Student: An arginine on a target helix sits between two acidic side chains of the binder. What are these proteins?

The target sequence is MLESTVQVLASGRTILASGSPRRQDIMRHLRINAEVVPSLYDEKLDRSKYKGHGEYVQDIAKYKVHEVYERLKGDLVPPSLIIGGDTMVTMGDVIYGKPRSEVEAFQMLSSLANKQHIVYTGVCLKTPKSELQFYEAAKVKFGDISEKQIREYIKTGIKQEATVFRV

The starting binder is EVQLVESGGGLVQPGGSLRLSCAASGGTISLPGAGWFRQAPGKEREFVAAIDLELFSLAYADSVKGRFTISADNSKNTAYLQMNSLKPEDTAVYYCAKRLLNVFVDWGQGTLVTVSS

Here is the predicted structure of the unmutated complex.
Amino acid sequence: MLESTVQVLASGRTILASGSPRRQDIMRHLRINAEVVPSLYDEKLDRSKYKGHGEYVQDIAKYKVHEVYERLKGDLVPPSLIIGGDTMVTMGDVIYGKPRSEVEAFQMLSSLANKQHIVYTGVCLKTPKSELQFYEAAKVKFGDISEKQIREYIKTGIKQEATVFRV
Amino acid sequence: EVQLVESGGGLVQPGGSLRLSCAASGGTISLPGAGWFRQAPGKEREFVAAIDLELFSLAYADSVKGRFTISADNSKNTAYLQMNSLKPEDTAVYYCAKRLLNVFVDWGQGTLVTVSS
């Protein structure tokens, strides 16, 4: 069981290499006491060098973890476990990032509306001696939704992602 | 501890409307993902609707499509279920839950909706 294994590994100093509230909520639900240290990794990994989105997103998670590990490994009490993740919304070959404007958000959500898309989540677990990475894929749908509802959705998303829309 | 509290239930005539609210409080919480479920007396709890603002996920049970609308307002840590064109078969206790990807956690206590002449 992954939860039991992580709890055994988390007997020492455990780091969540993410500022994401969602990932913090996951740690809380799994009863993992993790110190939050957001990664500073710049996500400029070349997608074209990967066979699929899953392999790509799990390596982004890995490099986020490595960046935090390199900053903390010299501490008086270095990390015994670092947990990292990354999540991607995709449809076909397209990766949907955070929109930079309401116009971009509307175009993006209109292309997803009433269709299935795939969410990839990459995970990396690192100890001083070993490392595990994997990904999961989930089919989701953005529907049933009208144009008016898309605009309301954007208003809600903007409030949650306010800093993303500040250009 | 995260706490979810549903409100807005009550008695309504067929064809009427209600808006349910689900407020989250306690801890460091985010409600970009929420779901609504319902349980009629003597029946199993069934899925109604779910939303996840970060994953662009929005789904409805076939029985409520076109009549119910789920939404969320993260600035208030609140999810909503707008229920229109209510039918007697919509009578149930309605529960909200926080959505973590494909699982639902931190369930509320429920709010009763009765649709009756």
């Amino acid at each position: 069981m992954l939860e039991s294994t992580v709890q055994v590994l988390a007997s020492g100093r455990t780091i969540l290499a993410s500022g994401s509230p969602r990932r913090q909520d996951i740690m809380r639900h799994l009863r993992i006491n993790a110190e939050v240290v957001p990664s500073l990794y710049d996500e400029k990994l070349d997608r074209s060098k990967y066979k699929g989105h899953g392999e790509y997103v799990q390596d982004i998670a890995k490099y986020k973890v490595h960046e935090v590990y390199e900053r903390l490994k010299g501490d008086l009490v270095p990390p015994s476990l670092i947990i990292g993740g990354d999540t991607m919304v995709t449809m076909g070959d397209v990766i949907y990032g955070k929109p930079r404007s309401e116009v971009e958000a509307f175009q993006m959500l209109s292309s997803l509306a009433n269709k299935q898309h795939i969410v990839y989540t990459g995970v990396c677990l690192k100890t001083p001696k070993s490392e595990l990475q994997f990904y999961e894929a989930a089919k989701v749908k953005f529907g049933d939704i009208s144009e008016k509802q898309i605009r309301e959705y954007i208003k809600t998303g903007i409030k949650q992602e306010a800093t993303v829309f500040r250009v | 501890e995260v706490q979810l509290v549903e409100s807005g239930g009550g008695l309504v005539q067929p064809g009427g409307s209600l808006r349910l609210s689900c407020a989250a409080s306690g801890g460091t919480i985010s409600l970009p993902g929420a779901g609504w479920f319902r349980q009629a007396p003597g029946k199993e709890r069934e899925f109604v609707a779910a939303i996840d603002l970060e994953l662009f996920s929005l789904a409805y049970a076939d029985s409520v499509k076109g009549r119910f609308t789920i939404s969320a307002d993260n600035s208030k840590n609140t999810a909503y279920l707008q229920m229109n064109s209510l039918k007697p078969e919509d009578t149930a206790v309605y529960y909200c839950a926080k959505r973590l990807l494909n699982v639902f956690v931190d369930w509320g206590q429920g709010t009763l909706v009765t649709v009756s002449s």

Tutor: That is Arg22 of the target, N-acetylserotonin O-methyltransferase-like protein isoform X2 from Apocrita. The binder is a nanobody, numbered sequentially along its chain. All structures and binding changes here are computed, with nothing measured in a lab. Each step mutates the best design so far, called the parent.

Student: Binder Asp52 forms a salt bridge with that arginine, while Arg99 grazes target Arg22 and Val140. Is Asp52→Ser + Arg99→Gln stronger or weaker than the parent?

Tutor: Far weaker, by prediction, with no reliable pose. Losing the salt bridge is a plausible cause, though the two mutations aren't separated.

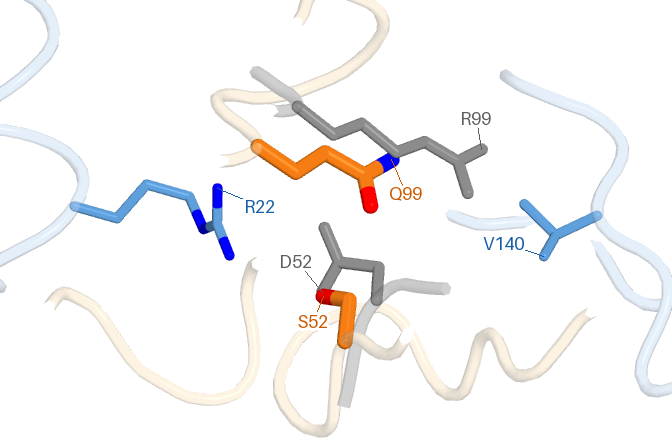
Asp52→Ser + Arg99→Gln, with old side chains gray, new ones orange, and target Arg22 and Val140 blue. Only one of the repeated predictions is pictured each time, with dashes for its possible hydrogen bonds; the text goes by what most predictions agree on, which may be fewer bonds.

Student: Glu54, in CDR2, also pairs with target Arg22. Say we make Glu54→Leu. Gain, loss or no real change?

Tutor: A large predicted loss, and the binder can't be placed confidently. Leucine has similar bulk but no charge, suggesting that the carboxylate matters.

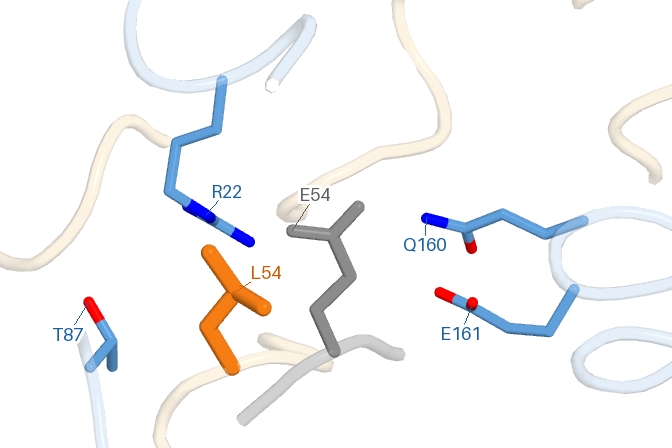
Glu54→Leu laid onto the parent's pose, near target Arg22, Thr87, Gln160 and Glu161.

Student: CDR2's Leu58 rests against target Phe142 and Ile145, making backbone hydrogen bonds with Lys141 and Gly143. Is Leu58→Ala worth it?

Tutor: Probably not; predicted binding falls sharply and the pose is uncertain. Alanine can make the same backbone bonds, so the likely loss is leucine's hydrophobic packing.

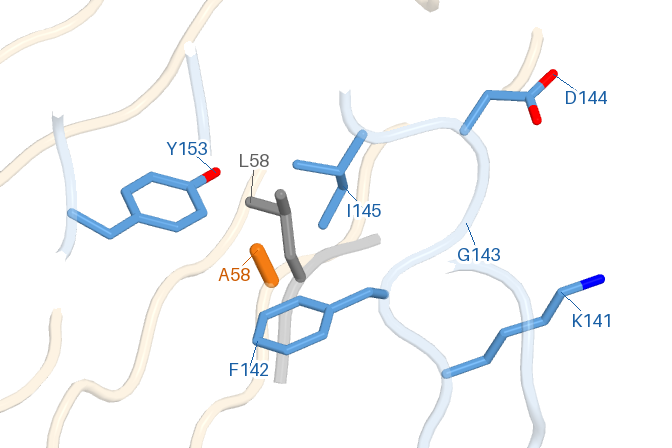
Leu58→Ala beside target Lys141, Phe142, Gly143 and Ile145.

Student: CDR1's Ser30 brushes target Pro21 and Asp25, and CDR3's Val105 leans on target His29. Does binding survive Ser30→Trp + Val105→Ser intact?

Tutor: No, it is predicted to weaken greatly, leaving no dependable pose. Tryptophan may crowd the target helix, or serine may give up useful packing.

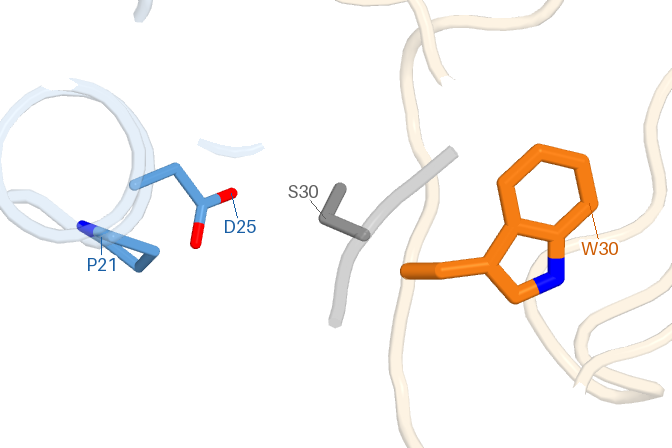
Ser30→Trp near target Pro21 and Asp25.

Student: CDR2's Leu55 lies against target Arg22 and Val119, with a backbone hydrogen bond to His117. Would binding suffer from Asp52→Ala + Leu55→Ala, which also replaces one of Arg22's acidic partners?

Tutor: Yes, severely in the prediction, and no clear pose emerges. A salt bridge and a hydrophobic side chain go together, so either could be responsible.

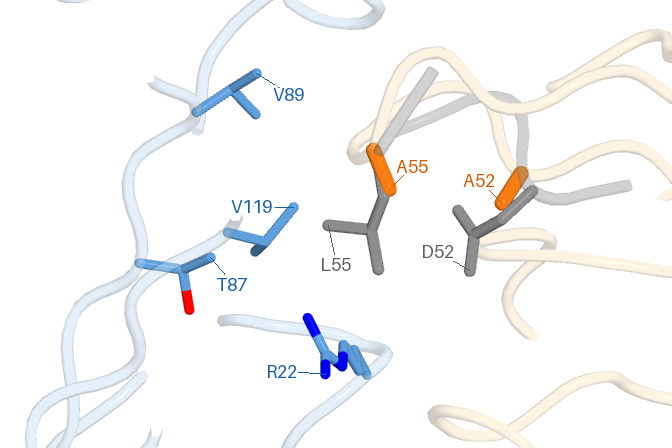
Asp52→Ala + Leu55→Ala with target Arg22, Thr87, Val89 and Val119.

Student: CDR2's Phe56 nestles among target Val89, Met108, Leu109 and Leu112, while binder Ser30 only skims the helix. Would ordering Ser30→Gly + Phe56→Val give me a better binder?

Tutor: No, a predicted equivalent, so the parent stays. Gly30 has no lasting contact. Val56 meets target Val89 and Phe142 and keeps a backbone bond to His117. Binder Arg99 gains a backbone bond to target Arg22, while Leu58 loses its bond to target Lys141. The pocket apparently accepts a smaller hydrophobic residue.

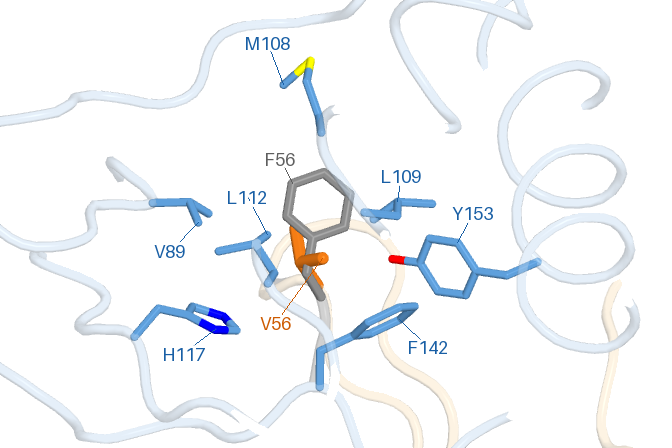
Phe56→Val among target Val89, Met108, Leu109, Leu112, His117 and Phe142.

Student: CDR2's Leu53 meets target Tyr153 through packing and a backbone bond, and Leu58 sits on target Phe142 and Ile145. Which describes Leu53→Tyr + Leu58→Val, stronger or weaker?

Tutor: Weaker, as modelled, without a trustworthy pose. Valine may fall short where leucine reaches, consistent with the alanine result, but tyrosine's bulk could also contribute.

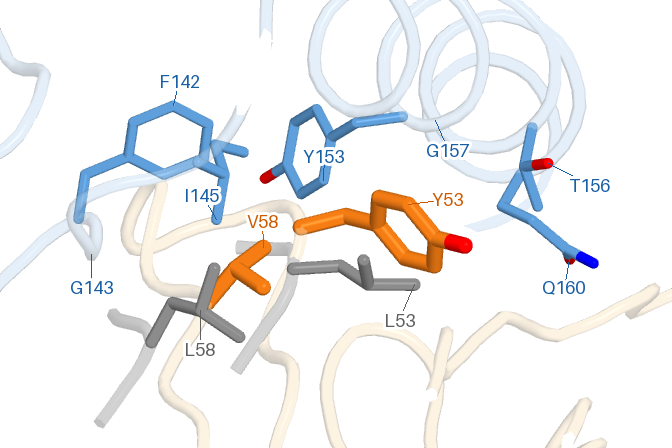
Leu53→Tyr + Leu58→Val with target Phe142, Ile145, Tyr153 and Gly157.

Student: Binder Glu54 and CDR3's Asp106 form salt bridges with target Arg22 and Arg28, respectively. Say we introduce Glu54→Tyr + Asp106→Asn. Gain, loss or neither?

Tutor: A large computed loss, with the pose unresolved. Both mutations neutralize an arginine's partner, which probably costs electrostatic attraction. Asp106's own share is unknown.

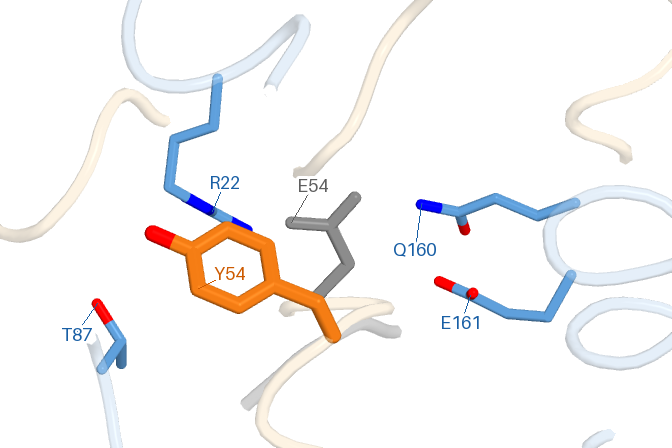
Glu54→Tyr laid onto the parent's pose, near target Arg22, Thr87, Gln160 and Glu161.

Student: CDR3's Lys98 pairs with target Asp25 but lies near the target's positive Arg28, and binder Leu53 contacts target Tyr153. Is Leu53→Pro + Lys98→Asp worth making?

Tutor: Probably not; binding is predicted to drop steeply, with no settled pose. Aspartate could repel target Asp25, and proline could distort CDR2.

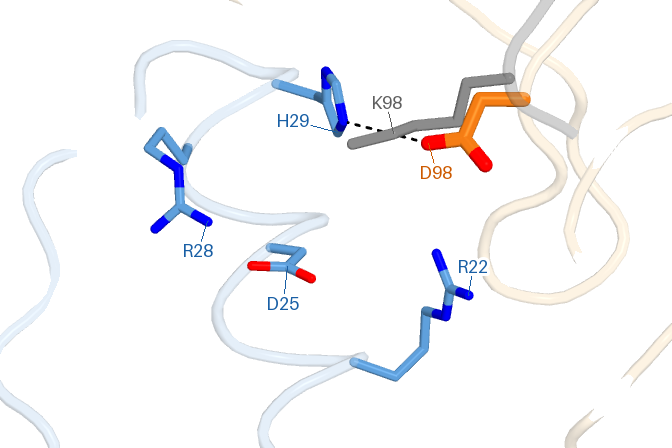
Lys98→Asp near target Arg22, Asp25, Arg28 and His29.

Student: CDR1's Ile29 just reaches target Asp25, and CDR2's Ala59 has no consistent partner. Does binding survive Ile29→Thr + Ala59→Asn?

Tutor: Yes, predicted binding is about level, and the parent is retained. Thr29 makes no stable contact. Asn59 hydrogen-bonds to target Lys141's backbone, while framework Lys65 loses its salt bridge with target Asp144, so the changes may cancel.

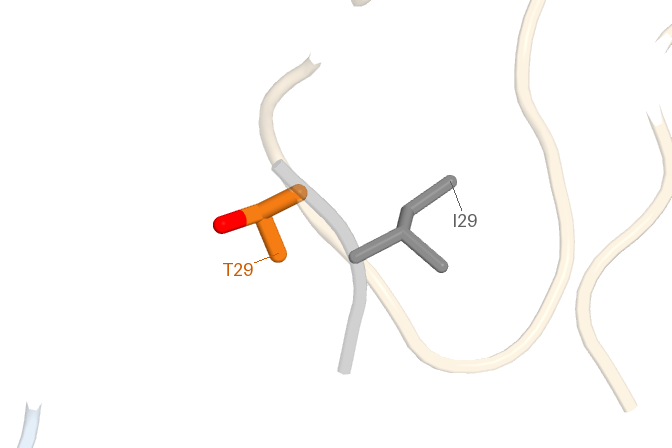
Ile29→Thr, with the parent laid onto the new pose and no target residue close enough to draw.

Student: CDR1's Pro32 lightly touches target Arg22, and binder Val105 rests on target His29. Would binding suffer with Pro32→Tyr + Val105→Ala?

Tutor: No, it is predicted to improve, and this becomes the parent. Tyr32 lies across target Pro21, Arg22 and Asp25, hydrogen-bonding to Asp25, while Ala105 hardly reaches His29. Binder Ser30 settles against Pro21, and Arg99 and Leu100 gain backbone bonds to Arg22, though binder Glu1 loses its bridge to target Arg28. Tyrosine's broad ring and hydroxyl seem suited to this helix, but neither mutation is tested alone.

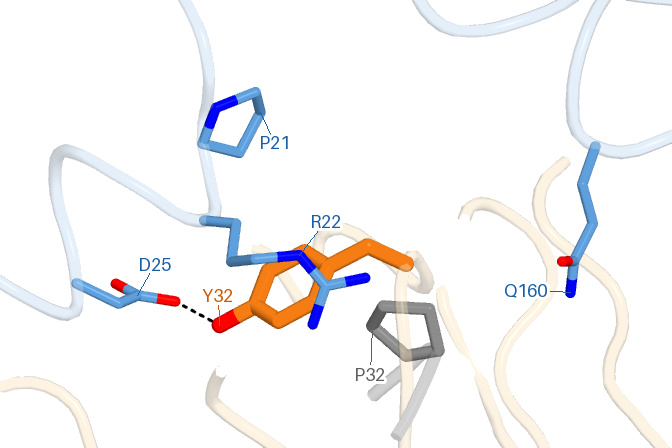
Pro32→Tyr with target Pro21, Arg22 and Asp25.

Student: Binder Glu54 still pairs with target Arg22. Would ordering Glu54→His give me a better binder?

Tutor: No, a far worse one is expected, with no convincing pose. Histidine is mostly neutral, so like leucine and tyrosine it presumably can't replace the negative charge.

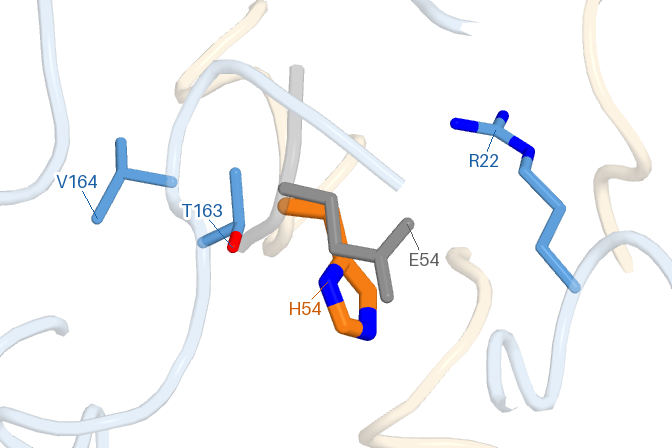
Glu54→His near target Arg22, Thr163 and Val164.

Student: CDR2's Ser57 skims target Val140, Lys141, Phe142 and Tyr153, while CDR3's Asn102 has no regular contact. Is Ser57→Gly + Asn102→Arg stronger or weaker?

Tutor: Stronger in the prediction, so both carry forward. Gly57 keeps the same light contacts. Arg102 forms a salt bridge with target Glu136 and a hydrogen bond to Ala137's backbone. Binder Phe56 picks up target Phe165, although packing against target Gly157 and Gln160 is lost and binder Arg99 nears the like-charged Arg22. The new charge pair is a plausible reason, but glycine's flexibility may contribute.

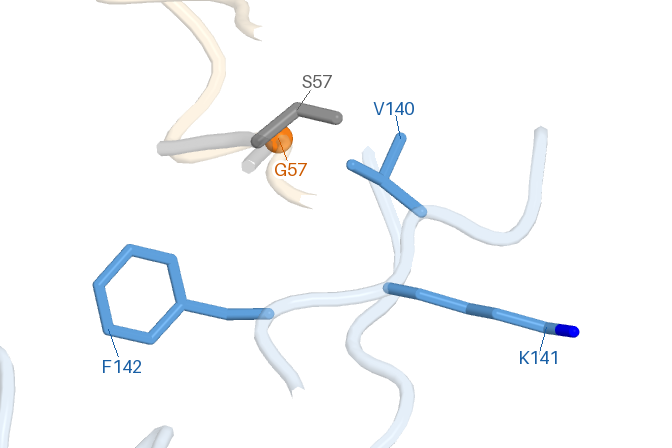
Ser57→Gly beside target Val140, Lys141 and Phe142.

Student: Binder Ile29 now has no persistent target contact. Is Ile29→Ser worth it?

Tutor: Probably, yes. A gain is predicted, making this the parent. Ser29 has no steady partner either, so its own contacts don't explain the result. Neighboring Thr28 now packs against target Gln24 and hydrogen-bonds to Asp25, perhaps because CDR1 settles differently. Meanwhile, binder Phe56 loses target Phe165, and binder Lys65 approaches the target's like-charged Lys141.

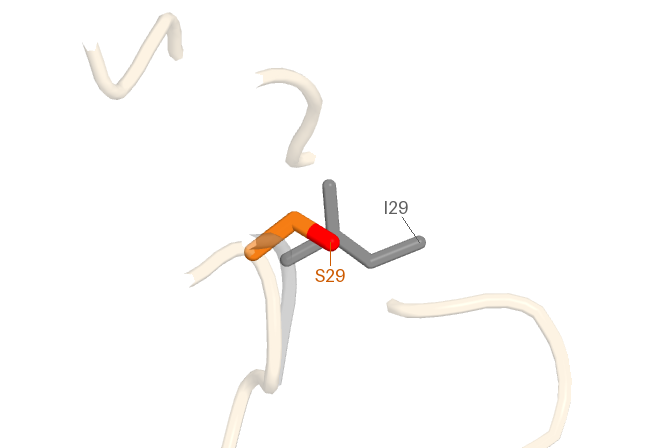
Ile29→Ser, with no target residue close enough to draw.

Student: Binder Leu53 now lies against target Tyr153 and Gly157. Does binding survive Leu53→Thr intact?

Tutor: Yes, it is computed to be about the same, and the parent stays. Thr53 only grazes Tyr153, and backbone bonds from binder Asp52 to target Tyr153 and binder Phe56 to target His117 disappear. Leucine's packing here seems dispensable.

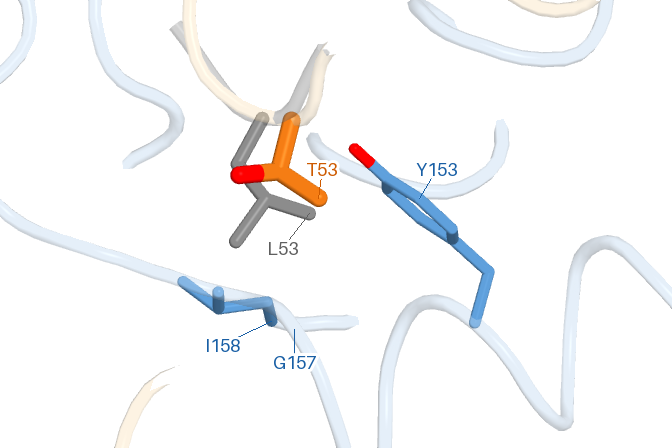
Leu53→Thr near target Tyr153, Gly157 and Ile158.

Student: Binder Tyr32 covers target Pro21, Arg22 and Asp25, and Leu55 contacts target Arg22, Val119 and His117. Would binding suffer with Tyr32→Ser + Leu55→Ile?

Tutor: Yes, predicted binding falls. Ser32 hydrogen-bonds to Arg22 but lacks the ring's packing. Ile55 keeps the His117 backbone bond and meets target Val89, Val119 and Val140, leaving Arg22. Binder Leu100 loses its backbone bond to Arg22, though some like-charge crowding eases. Less packing around that arginine may be the cause, through either mutation.

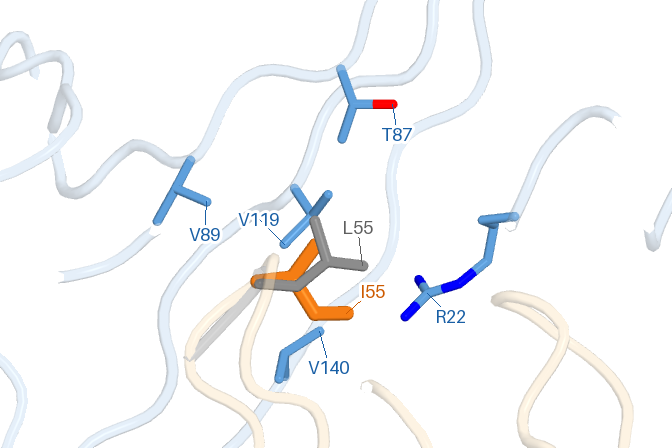
Leu55→Ile with target Arg22, Val89, Val119 and Val140.

Student: Which design is best overall?

Tutor: The one carrying Ile29→Ser + Pro32→Tyr + Ser57→Gly + Asn102→Arg + Val105→Ala. It is predicted to bind far better than the starting design, with a confidently modelled interface.

Its sequence is EVQLVESGGGLVQPGGSLRLSCAASGGTSSLYGAGWFRQAPGKEREFVAAIDLELFGLAYADSVKGRFTISADNSKNTAYLQMNSLKPEDTAVYYCAKRLLRVFADWGQGTLVTVSS

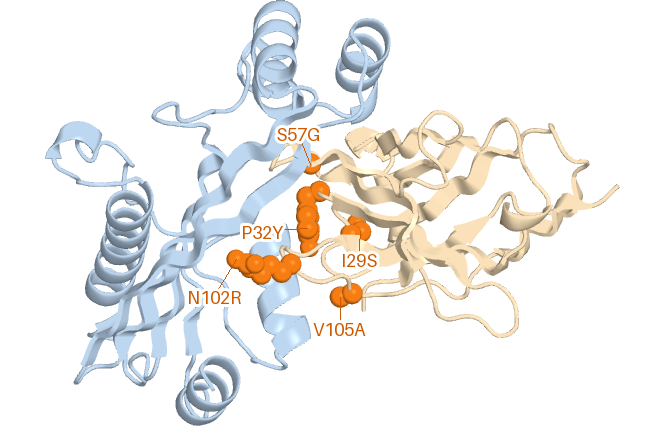
The final complex, with the target pale blue, the binder pale orange and side chains that differ from the start as orange spheres.

Student: So what does this target want from a binder?

Tutor: The predictions favor surrounding target Arg22 with acidic side chains at binder position 54 and probably 52. They also favor leucine at 58, reaching target Phe142 and Ile145. Binder positions 55 and 56 supply hydrophobic packing, with valine apparently tolerated at 56, while 53 accepts threonine.

A small, polar serine is favored at binder position 29, perhaps indirectly. On the weaker evidence of paired mutations, so are tyrosine at 32 against the helix, arginine at 102 facing target Glu136, and keeping Lys98 and Asp106 opposite target Asp25 and Arg28.

The predictions argue most clearly against neutralizing binder Glu54 or shortening Leu58, and more tentatively against tryptophan at 30, proline or tyrosine at 53, and reversing the charge at 98.